# Fitting a nanobody to a helical face of lysozyme

This site on lysozyme poses a mixed chemical problem. Its helices and nearby loops expose tryptophan, leucine and alanine beside charged side chains, so a binder has to cover greasy surface while leaving those charges with water or a partner. All structures and outcomes here are computed predictions, and real binding may differ.

Target sequence: MFRASLPGVKLTQGEYDLYMDFTYQFGITNWRSSSMRRNLLNGEYLQACNALPAWRKQAGRDCSLPQNWGPKGCKGVWTRQLERQAKCLAEQG

Starting nanobody: QVQLVESGGGLVQAGGSLRLSCAASGFDVLEYIMAWFRRAPGKEREFVAAIVGIEGRTFYTDSVKGRFTISRDHAKNTVSLQMNSLRPEDTAVYYCATFNVERTSLYWGQGTRVTVSA

This is the structural model for those sequences.
């Protein structure tokens, strides 16, 4: 399913792993509708990296906002997306 | 208002070291990706290093691993790039960057020039 969603797109192993990790967390339906996928299909690999932090919501809450970081909060969703973005950027070198 | 100001660039001989600094304002460096990119003459900007999250996980492009170290100082809200064993191929303008949520893009500083002579 994931590989079939990117016909003709070449990814490094690191890129493949980070986008699969995203898909595991957010689901294949969200992956297929994502601007990360659209940018990759258009050859825009850097723009795909920068699209990752847009996926920062949990249960309708924006996890990039400090009010959502308490004991039952979702800061981890935000932090993991920033880590995926950093790994993605590192793969472009 | 987000602002990034790089400093510490200069001329150095191959094998030498430089330490770049990036003063950040308008956000907390622990809460966003902080990265260094570089642009050599006639080339596109390329990723150099990033530091992310409270635990400070780091990422490096292969050509600088073992030679460059990214770090940050929360008290001063700065990020730094310690560059050791410099090579002429490291000659570039170095930019500090962080993520702009509204534009889905990176904020960039003005850059600081690093020239490594043979």
């Amino acid at each position: 399913m994931f590989r079939a969603s990117l016909p003709g797109v070449k990814l490094t192993q690191g890129e493949y792993d980070l986008y699969m990790d995203f898909t595991y967390q957010f689901g294949i339906t969200n992956w297929r509708s994502s601007s990360m996928r659209r940018n990759l299909l258009n050859g825009e690999y850097l723009q795909a990296c920068n699209a990752l932090p847009a996926w920062r919501k949990q249960a309708g809450r924006d996890c990039s906002l400090p009010q959502n970081w308490g004991p039952k909060g979702c800061k981890g969703v935000w932090t993991r997306q920033l880590e995926r973005q950093a790994k993605c950027l590192a793969e472009q070198g | 208002q987000v602002q990034l100001v790089e400093s510490g660039g200069g001329l150095v001989q191959a094998g030498g070291s430089l330490r770049l600094s990036c003063a950040a304002s308008g956000f907390d460096v622990l809460e966003y990706i902080m990265a260094w990119f570089r642009r050599a003459p006639g080339k596109e900007r390329e990723f150099v290093a990033a530091i992310v999250g409270i635990e400070g996980r780091t990422f490096y492009t292969d050509s600088v691993k073992g030679r460059f170290t990214i770090s940050r100082d929360h008290a001063k809200n700065t990020v730094s790039l310690q560059m050791n064993s410099l090579r002429p191929e490291d000659t570039a303008v170095y930019y500090c960057a962080t993520f702009n949520v509204e534009r889905t893009s990176l904020y960039w500083g003005q850059g600081t020039r690093v020239t490594v002579s043979a």

Residues are numbered sequentially along each chain, not by an antibody scheme. The nanobody meets the target with its three binding loops, CDR1 to CDR3, and two framework residues, Phe37 and Phe47. Every substitution is in the nanobody, and each mutant is made from and compared with the baseline, the best design so far.

## Val52 to Phe

Problem: What follows from changing Val52 to Phe in CDR2?

Solution: The mutant ranks far lower. Valine rests against target Leu82 and Glu83, whereas phenylalanine yields no reliable model of the complex. The ring is probably too large for this spot.

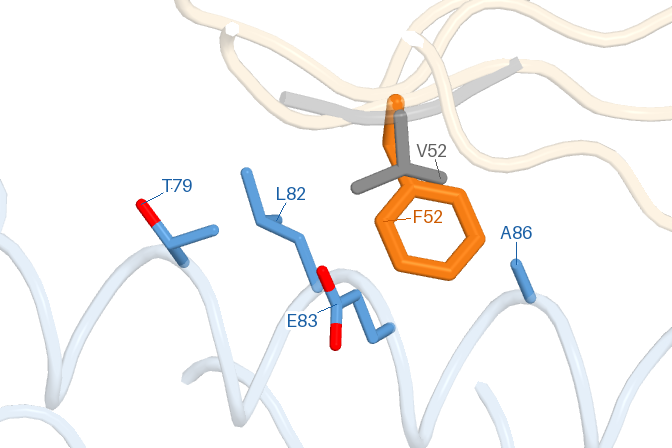
Val52 to Phe, laid onto the baseline pose near target Leu82 and Glu83, with the old side chain gray, the new one orange and target residues blue. Throughout, dashed lines are the polar contacts of just the one model drawn; some don't hold up in repeat predictions, and the text doesn't count them.

## Val52 to Leu

Problem: How does Val52 to Leu fare?

Solution: It ranks lower. Leucine still meets target Leu82 and Glu83, but CDR1 loses both Glu31's backbone hydrogen bond and Tyr32's contact with target Trp78. One extra carbon may be enough to shift the neighboring loop's fit.

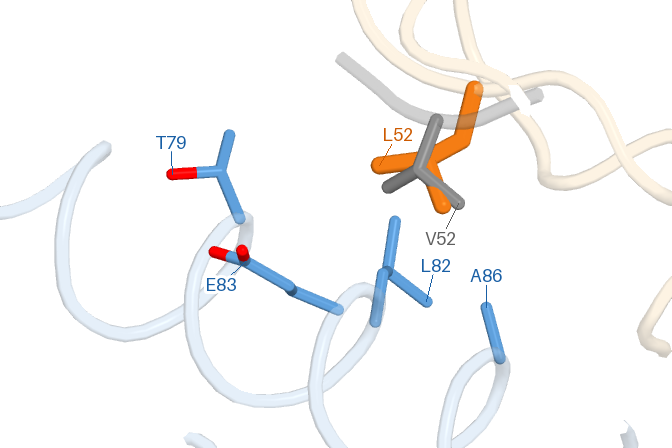
Val52 to Leu beside target Thr79, Leu82, Glu83 and Ala86.

## Phe59 to Gly

Problem: What does Phe59 to Gly do in CDR2?

Solution: A much weaker binder is expected. The ring lies against target Ala86 and Lys87, and without it the nanobody cannot be placed with confidence. Glycine likely leaves a gap and loosens the backbone.

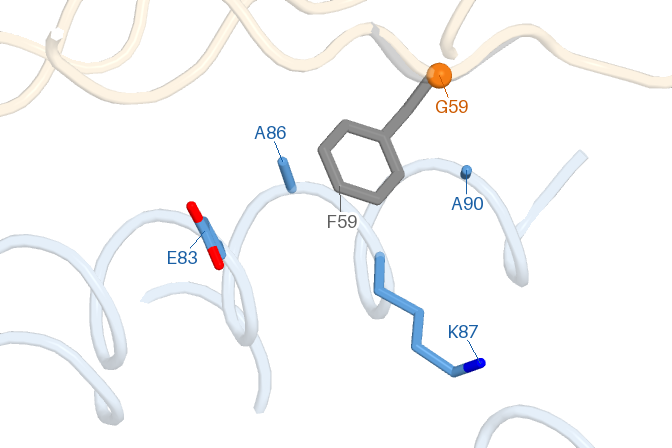
Phe59 to Gly, overlaid on the baseline pose by target Ala86 and Lys87.

## Ile54 to Ala, Phe99 to Lys, Ser105 to His

Problem: What if Ile54 to Ala in CDR2 joins Phe99 to Lys and Ser105 to His in CDR3?

Solution: The combination ranks far lower, with no dependable pose. In the baseline, Ile54 grazes target Lys75 and Ser105 grazes target Asn50, while Phe99 covers target Asn50, Pro53 and Gln85. Swapping that ring for a charge is a plausible cause, though it is not isolated.

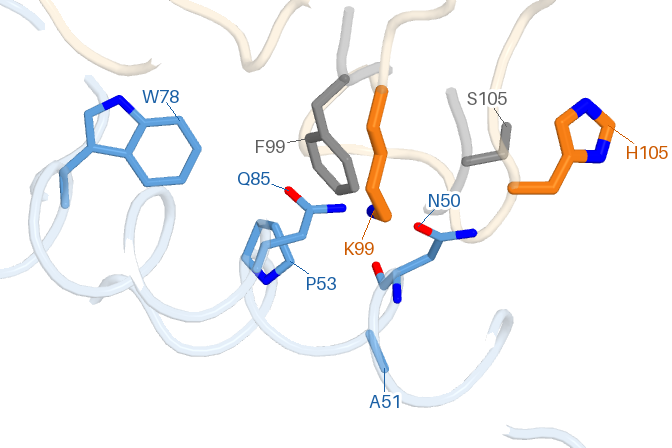
Phe99 to Lys and Ser105 to His near target Asn50, Pro53 and Gln85.

## Ala50 to Pro, Arg57 to Ser, Ser105 to Thr

Problem: How do Ala50 to Pro and Arg57 to Ser in CDR2 combine with Ser105 to Thr?

Solution: Predicted binding is much weaker, and the pose is uncertain. Serine cannot replace Arg57's salt bridge to target Glu83, and proline may distort the backbone where Ala50 skims target Ala86. Either could matter more than Ser105's faint contact with target Asn50.

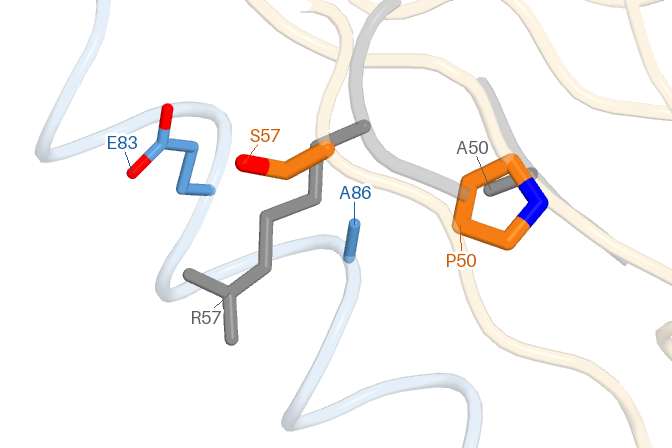
Arg57 to Ser and Ala50 to Pro with target Glu83 and Ala86.

## Ser105 to Thr

Problem: What does Ser105 to Thr do alone?

Solution: It ranks about the same and is not kept. The faint contact with target Asn50 fades, while binder Ile33 picks up target Leu82. This suggests that the previous drop came from position 50, position 57 or both.

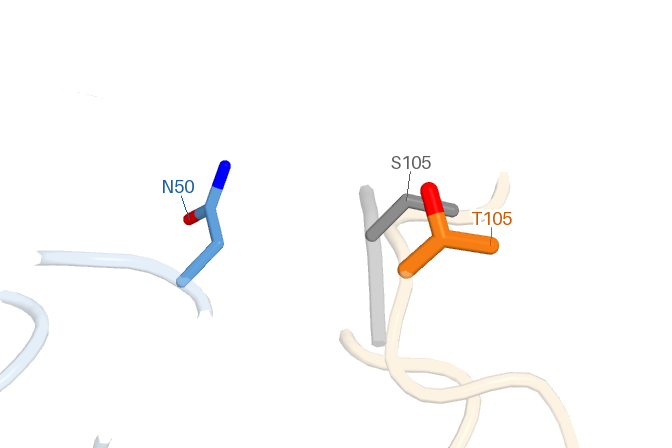
Ser105 to Thr near target Asn50.

## Ile54 to Asp

Problem: What is the effect of Ile54 to Asp in CDR2?

Solution: The mutant ranks higher and becomes the baseline. Isoleucine hardly reaches target Lys75, whereas aspartate forms a salt bridge with it. Trading an underused greasy group for a complementary charge likely explains the gain.

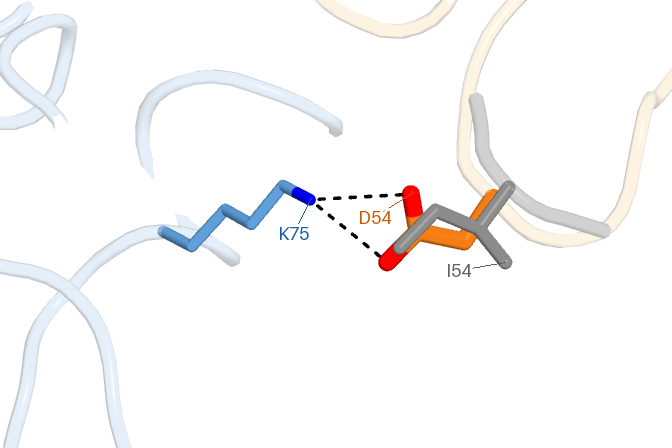
Ile54 to Asp beside target Lys75.

## Gly53 to Tyr, Asp54 to Tyr, Phe59 to Tyr

Problem: How does CDR2 respond to Gly53 to Tyr, Asp54 to Tyr and Phe59 to Tyr?

Solution: A weaker binder is expected. Tyr53 finds no steady partner, and Tyr54 leans on target Lys75 without a salt bridge. Tyr59 keeps target Ala86 and Lys87 but drops the baseline's contact with target Glu83, and binder Tyr32 leaves target Trp78. The three effects cannot be separated.

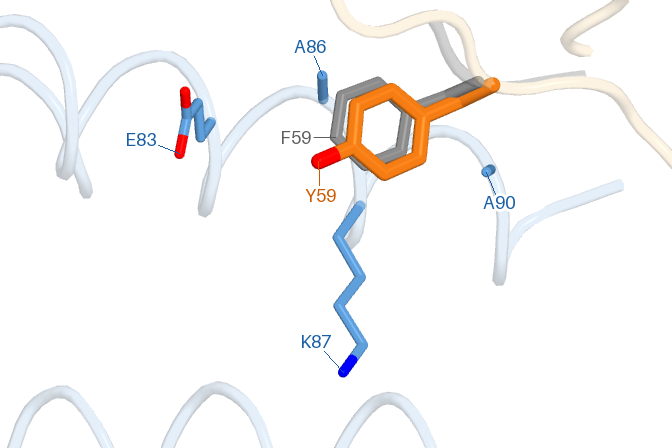
Phe59 to Tyr among target Glu83, Ala86, Lys87 and Ala90.

## Gly53 to Gln

Problem: Where does Gly53 to Gln rank?

Solution: It ranks far lower. Glycine just brushes target Thr79, glutamine makes no lasting contact, and binder Tyr32 again loses target Trp78. The loop may need glycine's small size or backbone freedom.

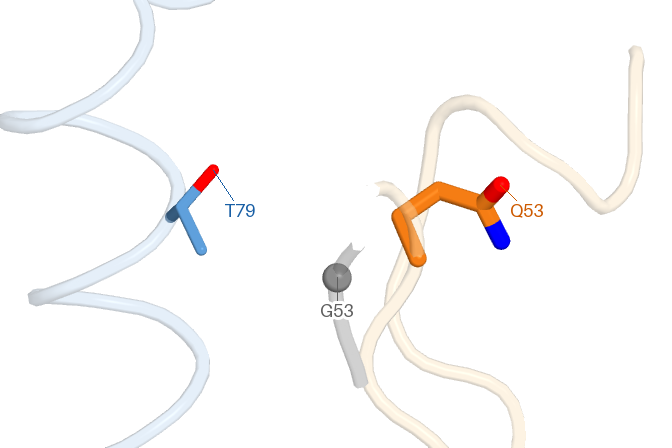
Gly53 to Gln near target Thr79.

## Phe59 to Lys

Problem: What comes of Phe59 to Lys?

Solution: The mutant is expected to bind much more weakly, and no trustworthy pose emerges. Phenylalanine spans target Glu83, Ala86 and Lys87. Lysine, like glycine, lacks the broad, flat face that this stretch of helix seems to favor.

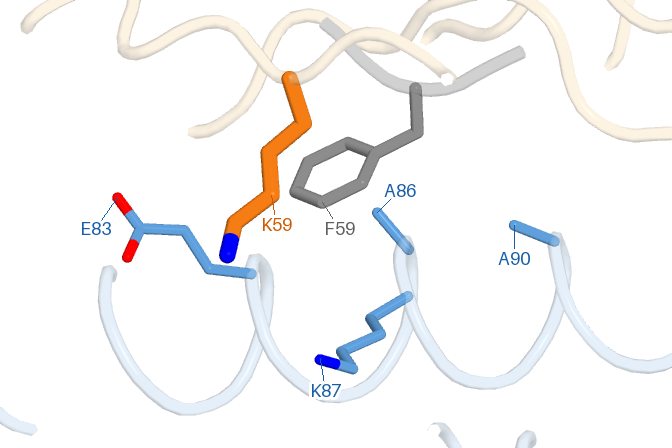
Phe59 to Lys with target Glu83, Ala86 and Lys87.

## Tyr32 to Val

Problem: How does Tyr32 to Val in CDR1 compare?

Solution: The rank is essentially unchanged, and the baseline keeps tyrosine. The ring sits against target Trp78, while valine only skims target Trp78 and Leu82, and binder Arg57 gains packing against target Glu83. Losing the Tyr32 contact therefore seems insufficient to explain the earlier drops.

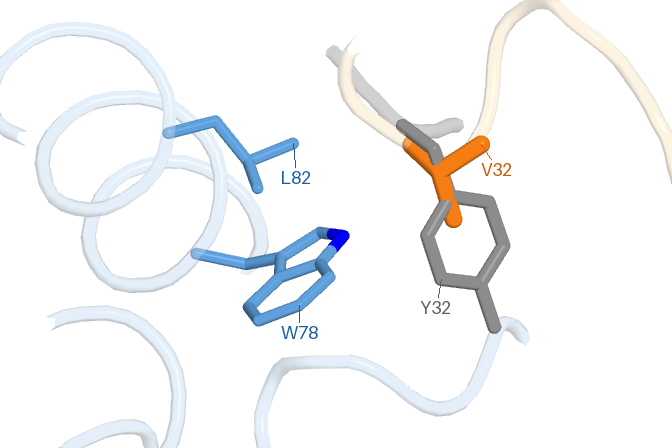
Tyr32 to Val beside target Trp78 and Leu82.

## Val52 to Tyr

Problem: What happens with Val52 to Tyr?

Solution: It ranks much lower. Tyrosine keeps target Leu82 and Glu83 and adds target Ala86, and binder Phe59 reaches target Ala90, but binder Glu31 loses target Trp69. All three larger replacements for valine rank lower, which points to limited room.

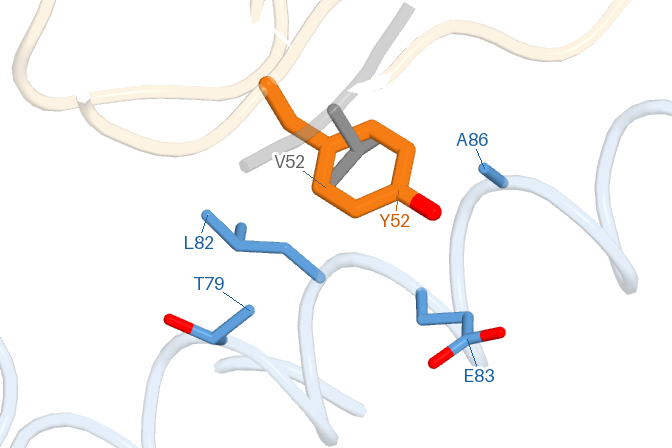
Val52 to Tyr against target Leu82, Glu83 and Ala86.

## Glu31 to Asp

Problem: What does Glu31 to Asp change in CDR1?

Solution: A much stronger binder is expected, and it becomes the baseline. Aspartate retains the contact with target Trp69 and the backbone hydrogen bond to target Trp78, and adds a salt bridge to target Lys75. Binder Leu106 also meets target Asn50. The shorter side chain apparently positions the same charge better.

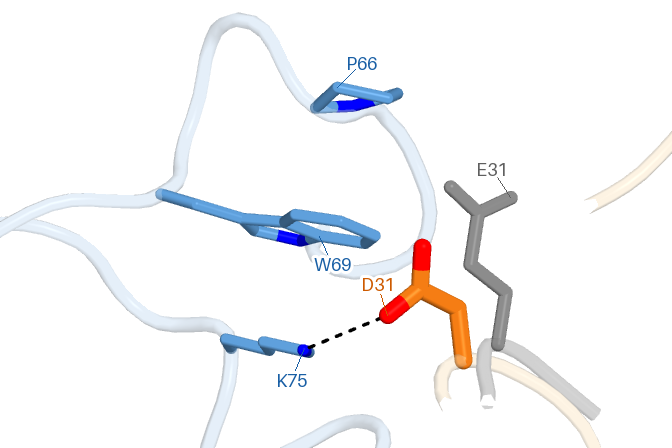
Glu31 to Asp with target Pro66, Trp69 and Lys75.

## Phe99 to Gln

Problem: How does Phe99 to Gln in CDR3 fare?

Solution: It ranks lower. In this baseline the ring touches target Pro53 and Trp78. Glutamine keeps the former and hydrogen-bonds to target Gln85. Binder Val101 gains a backbone hydrogen bond to target Arg56 and binder Thr104 meets target Ala51, but binder Ile33 loses target Leu82. The new polar contacts seem not to repay the lost nonpolar ones.

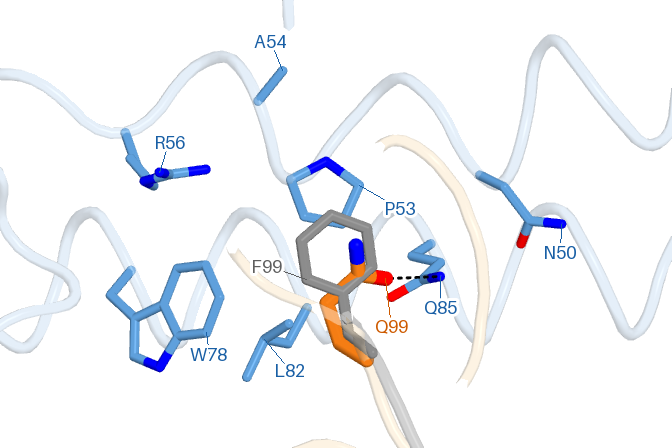
Phe99 to Gln among target Pro53, Trp78 and Gln85.

## Thr104 to Arg

Problem: What results from Thr104 to Arg in CDR3?

Solution: Predicted binding is far weaker. Both side chains only graze target Asn50 and Ala54, with threonine also near target Ala51. Binder Phe99 loses target Trp78, while binder Phe59 gains target Glu83. These small shifts do not explain so large a drop.

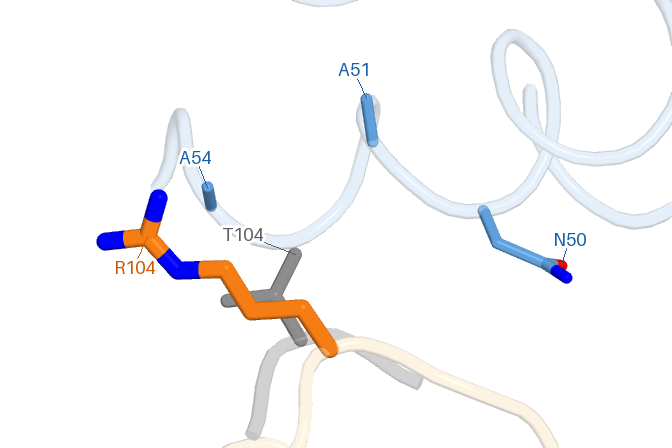
Thr104 to Arg near target Asn50, Ala51 and Ala54.

## Ile33 to Leu

Problem: Where does Ile33 to Leu in CDR1 rank?

Solution: It ranks lower. Both isomers contact target Leu82, Gln85 and Ala86, so the contacts offer no explanation. Their different branching may subtly alter the fit.

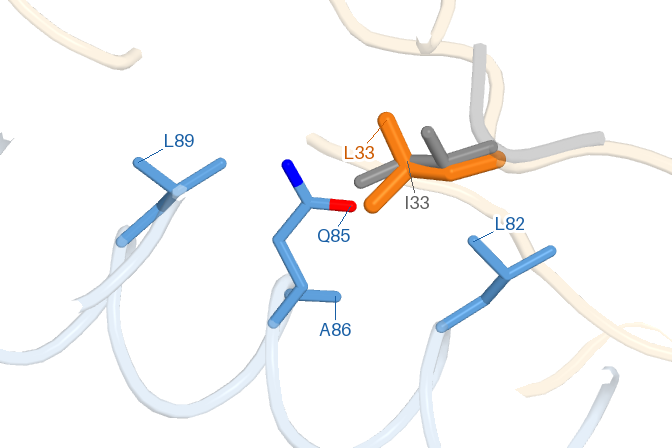
Ile33 to Leu against target Leu82, Gln85 and Ala86.

## Tyr32 to Leu, Ala50 to Glu, Phe99 to Met

Problem: What if Tyr32 to Leu, Ala50 to Glu and Phe99 to Met alter all three loops?

Solution: The mutant ranks far lower and has no reliable pose. Both rings that touch target Trp78 are gone, and a charge replaces the small alanine near target Ala86. Lost packing or a buried charge could be responsible.

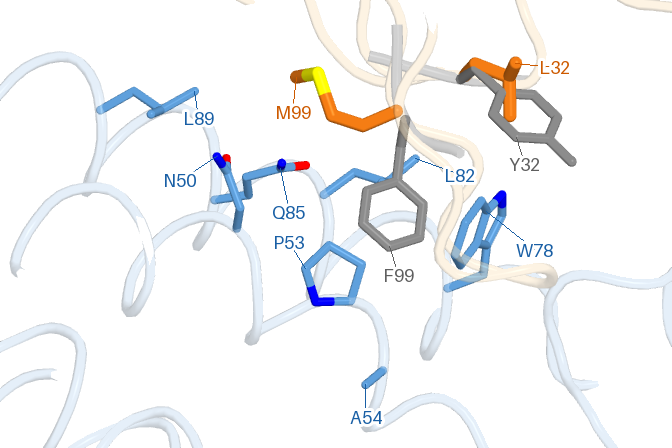
Phe99 to Met and Tyr32 to Leu, superimposed on the baseline pose near target Pro53 and Trp78.

## Asp31 to Met, Asp54 to Thr, Val101 to Trp

Problem: How do Asp31 to Met and Asp54 to Thr combine with Val101 to Trp in CDR3?

Solution: A weaker binder is expected. Met31 touches target Pro66 and Trp69, Thr54 hydrogen-bonds to target Lys75, and Trp101 adds target Pro53 and Arg56 to valine's contact with target Trp78. However, both salt bridges to target Lys75 vanish, and binder Ile33 and Phe99 lose some packing. Together these losses probably outweigh the gains.

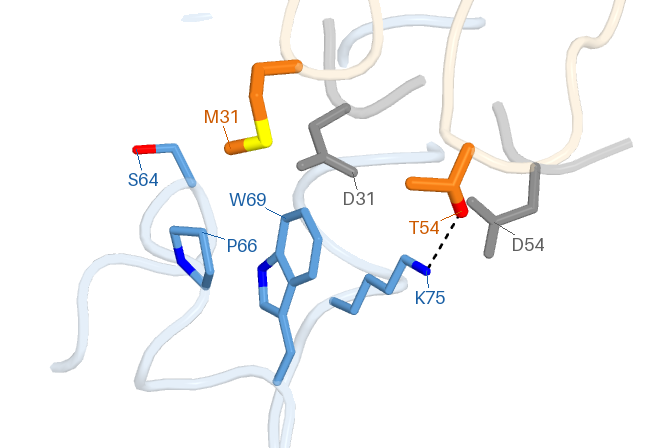
Asp31 to Met and Asp54 to Thr near target Pro66, Trp69 and Lys75.

## Ile33 to Leu, Asp54 to Pro, Leu106 to Phe

Problem: What follows when Ile33 to Leu and Asp54 to Pro accompany Leu106 to Phe in CDR3?

Solution: The mutant ranks higher, and all three substitutions are kept. Leu33 has the same partners as isoleucine. Pro54 gives up a salt bridge and rests against target Lys75, which stays paired with binder Asp31. Position 106 moves from target Asn50 to target Leu89, which binder Phe37 releases. Binder Arg57 and Phe59 gain packing against target Glu83, while binder Phe99 leaves target Trp78. Since Leu33 alone ranks lower, the gain may come from a stiffer CDR2, the new ring or the combination.

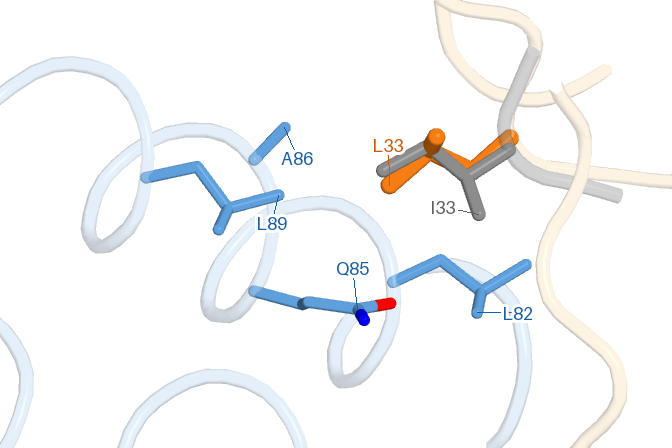
Ile33 to Leu with target Leu82, Gln85, Ala86 and Leu89.

## What this target wants from a binder

The best design carries Glu31 to Asp, Ile33 to Leu, Ile54 to Pro and Leu106 to Phe. It ranks far higher than the start, and its interface is predicted with confidence.

Final nanobody: QVQLVESGGGLVQAGGSLRLSCAASGFDVLDYLMAWFRRAPGKEREFVAAIVGPEGRTFYTDSVKGRFTISRDHAKNTVSLQMNSLRPEDTAVYYCATFNVERTSFYWGQGTRVTVSA

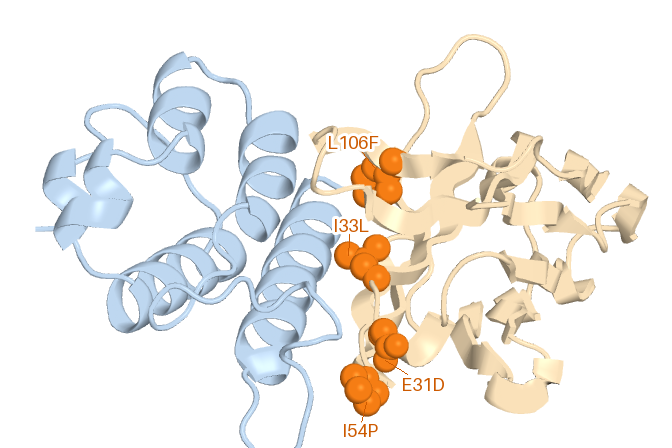
The final complex, with lysozyme pale blue, the nanobody pale orange and side chains that differ from the start as orange spheres.

The predictions favor a closely fitted nonpolar surface along the target helix from Leu82 to Ala90. The binder supplies it with an aliphatic residue at 33, a compact valine at 52 and phenylalanine at 59, joined by Phe47 and Phe106 against target Leu89. A ring is also favored at binder position 99, over target Pro53.

Around that surface, the predictions favor matched charges. The clearest case is a short acid at binder position 31 facing target Lys75, and with it in place, position 54 can hold aspartate or, in the final combination, proline. Binder Arg57 pairs with target Glu83, and binder Glu102 with target Arg56 despite the like charge of target Asp62 nearby, though neither pair is tested alone.

Binder positions 32 and 105 tolerate valine and threonine, respectively. The predictions disfavor extra bulk at 52, replacing Gly53, removing the rings at 59 or 99, and arginine at 104, even where such a substitution brings new contacts.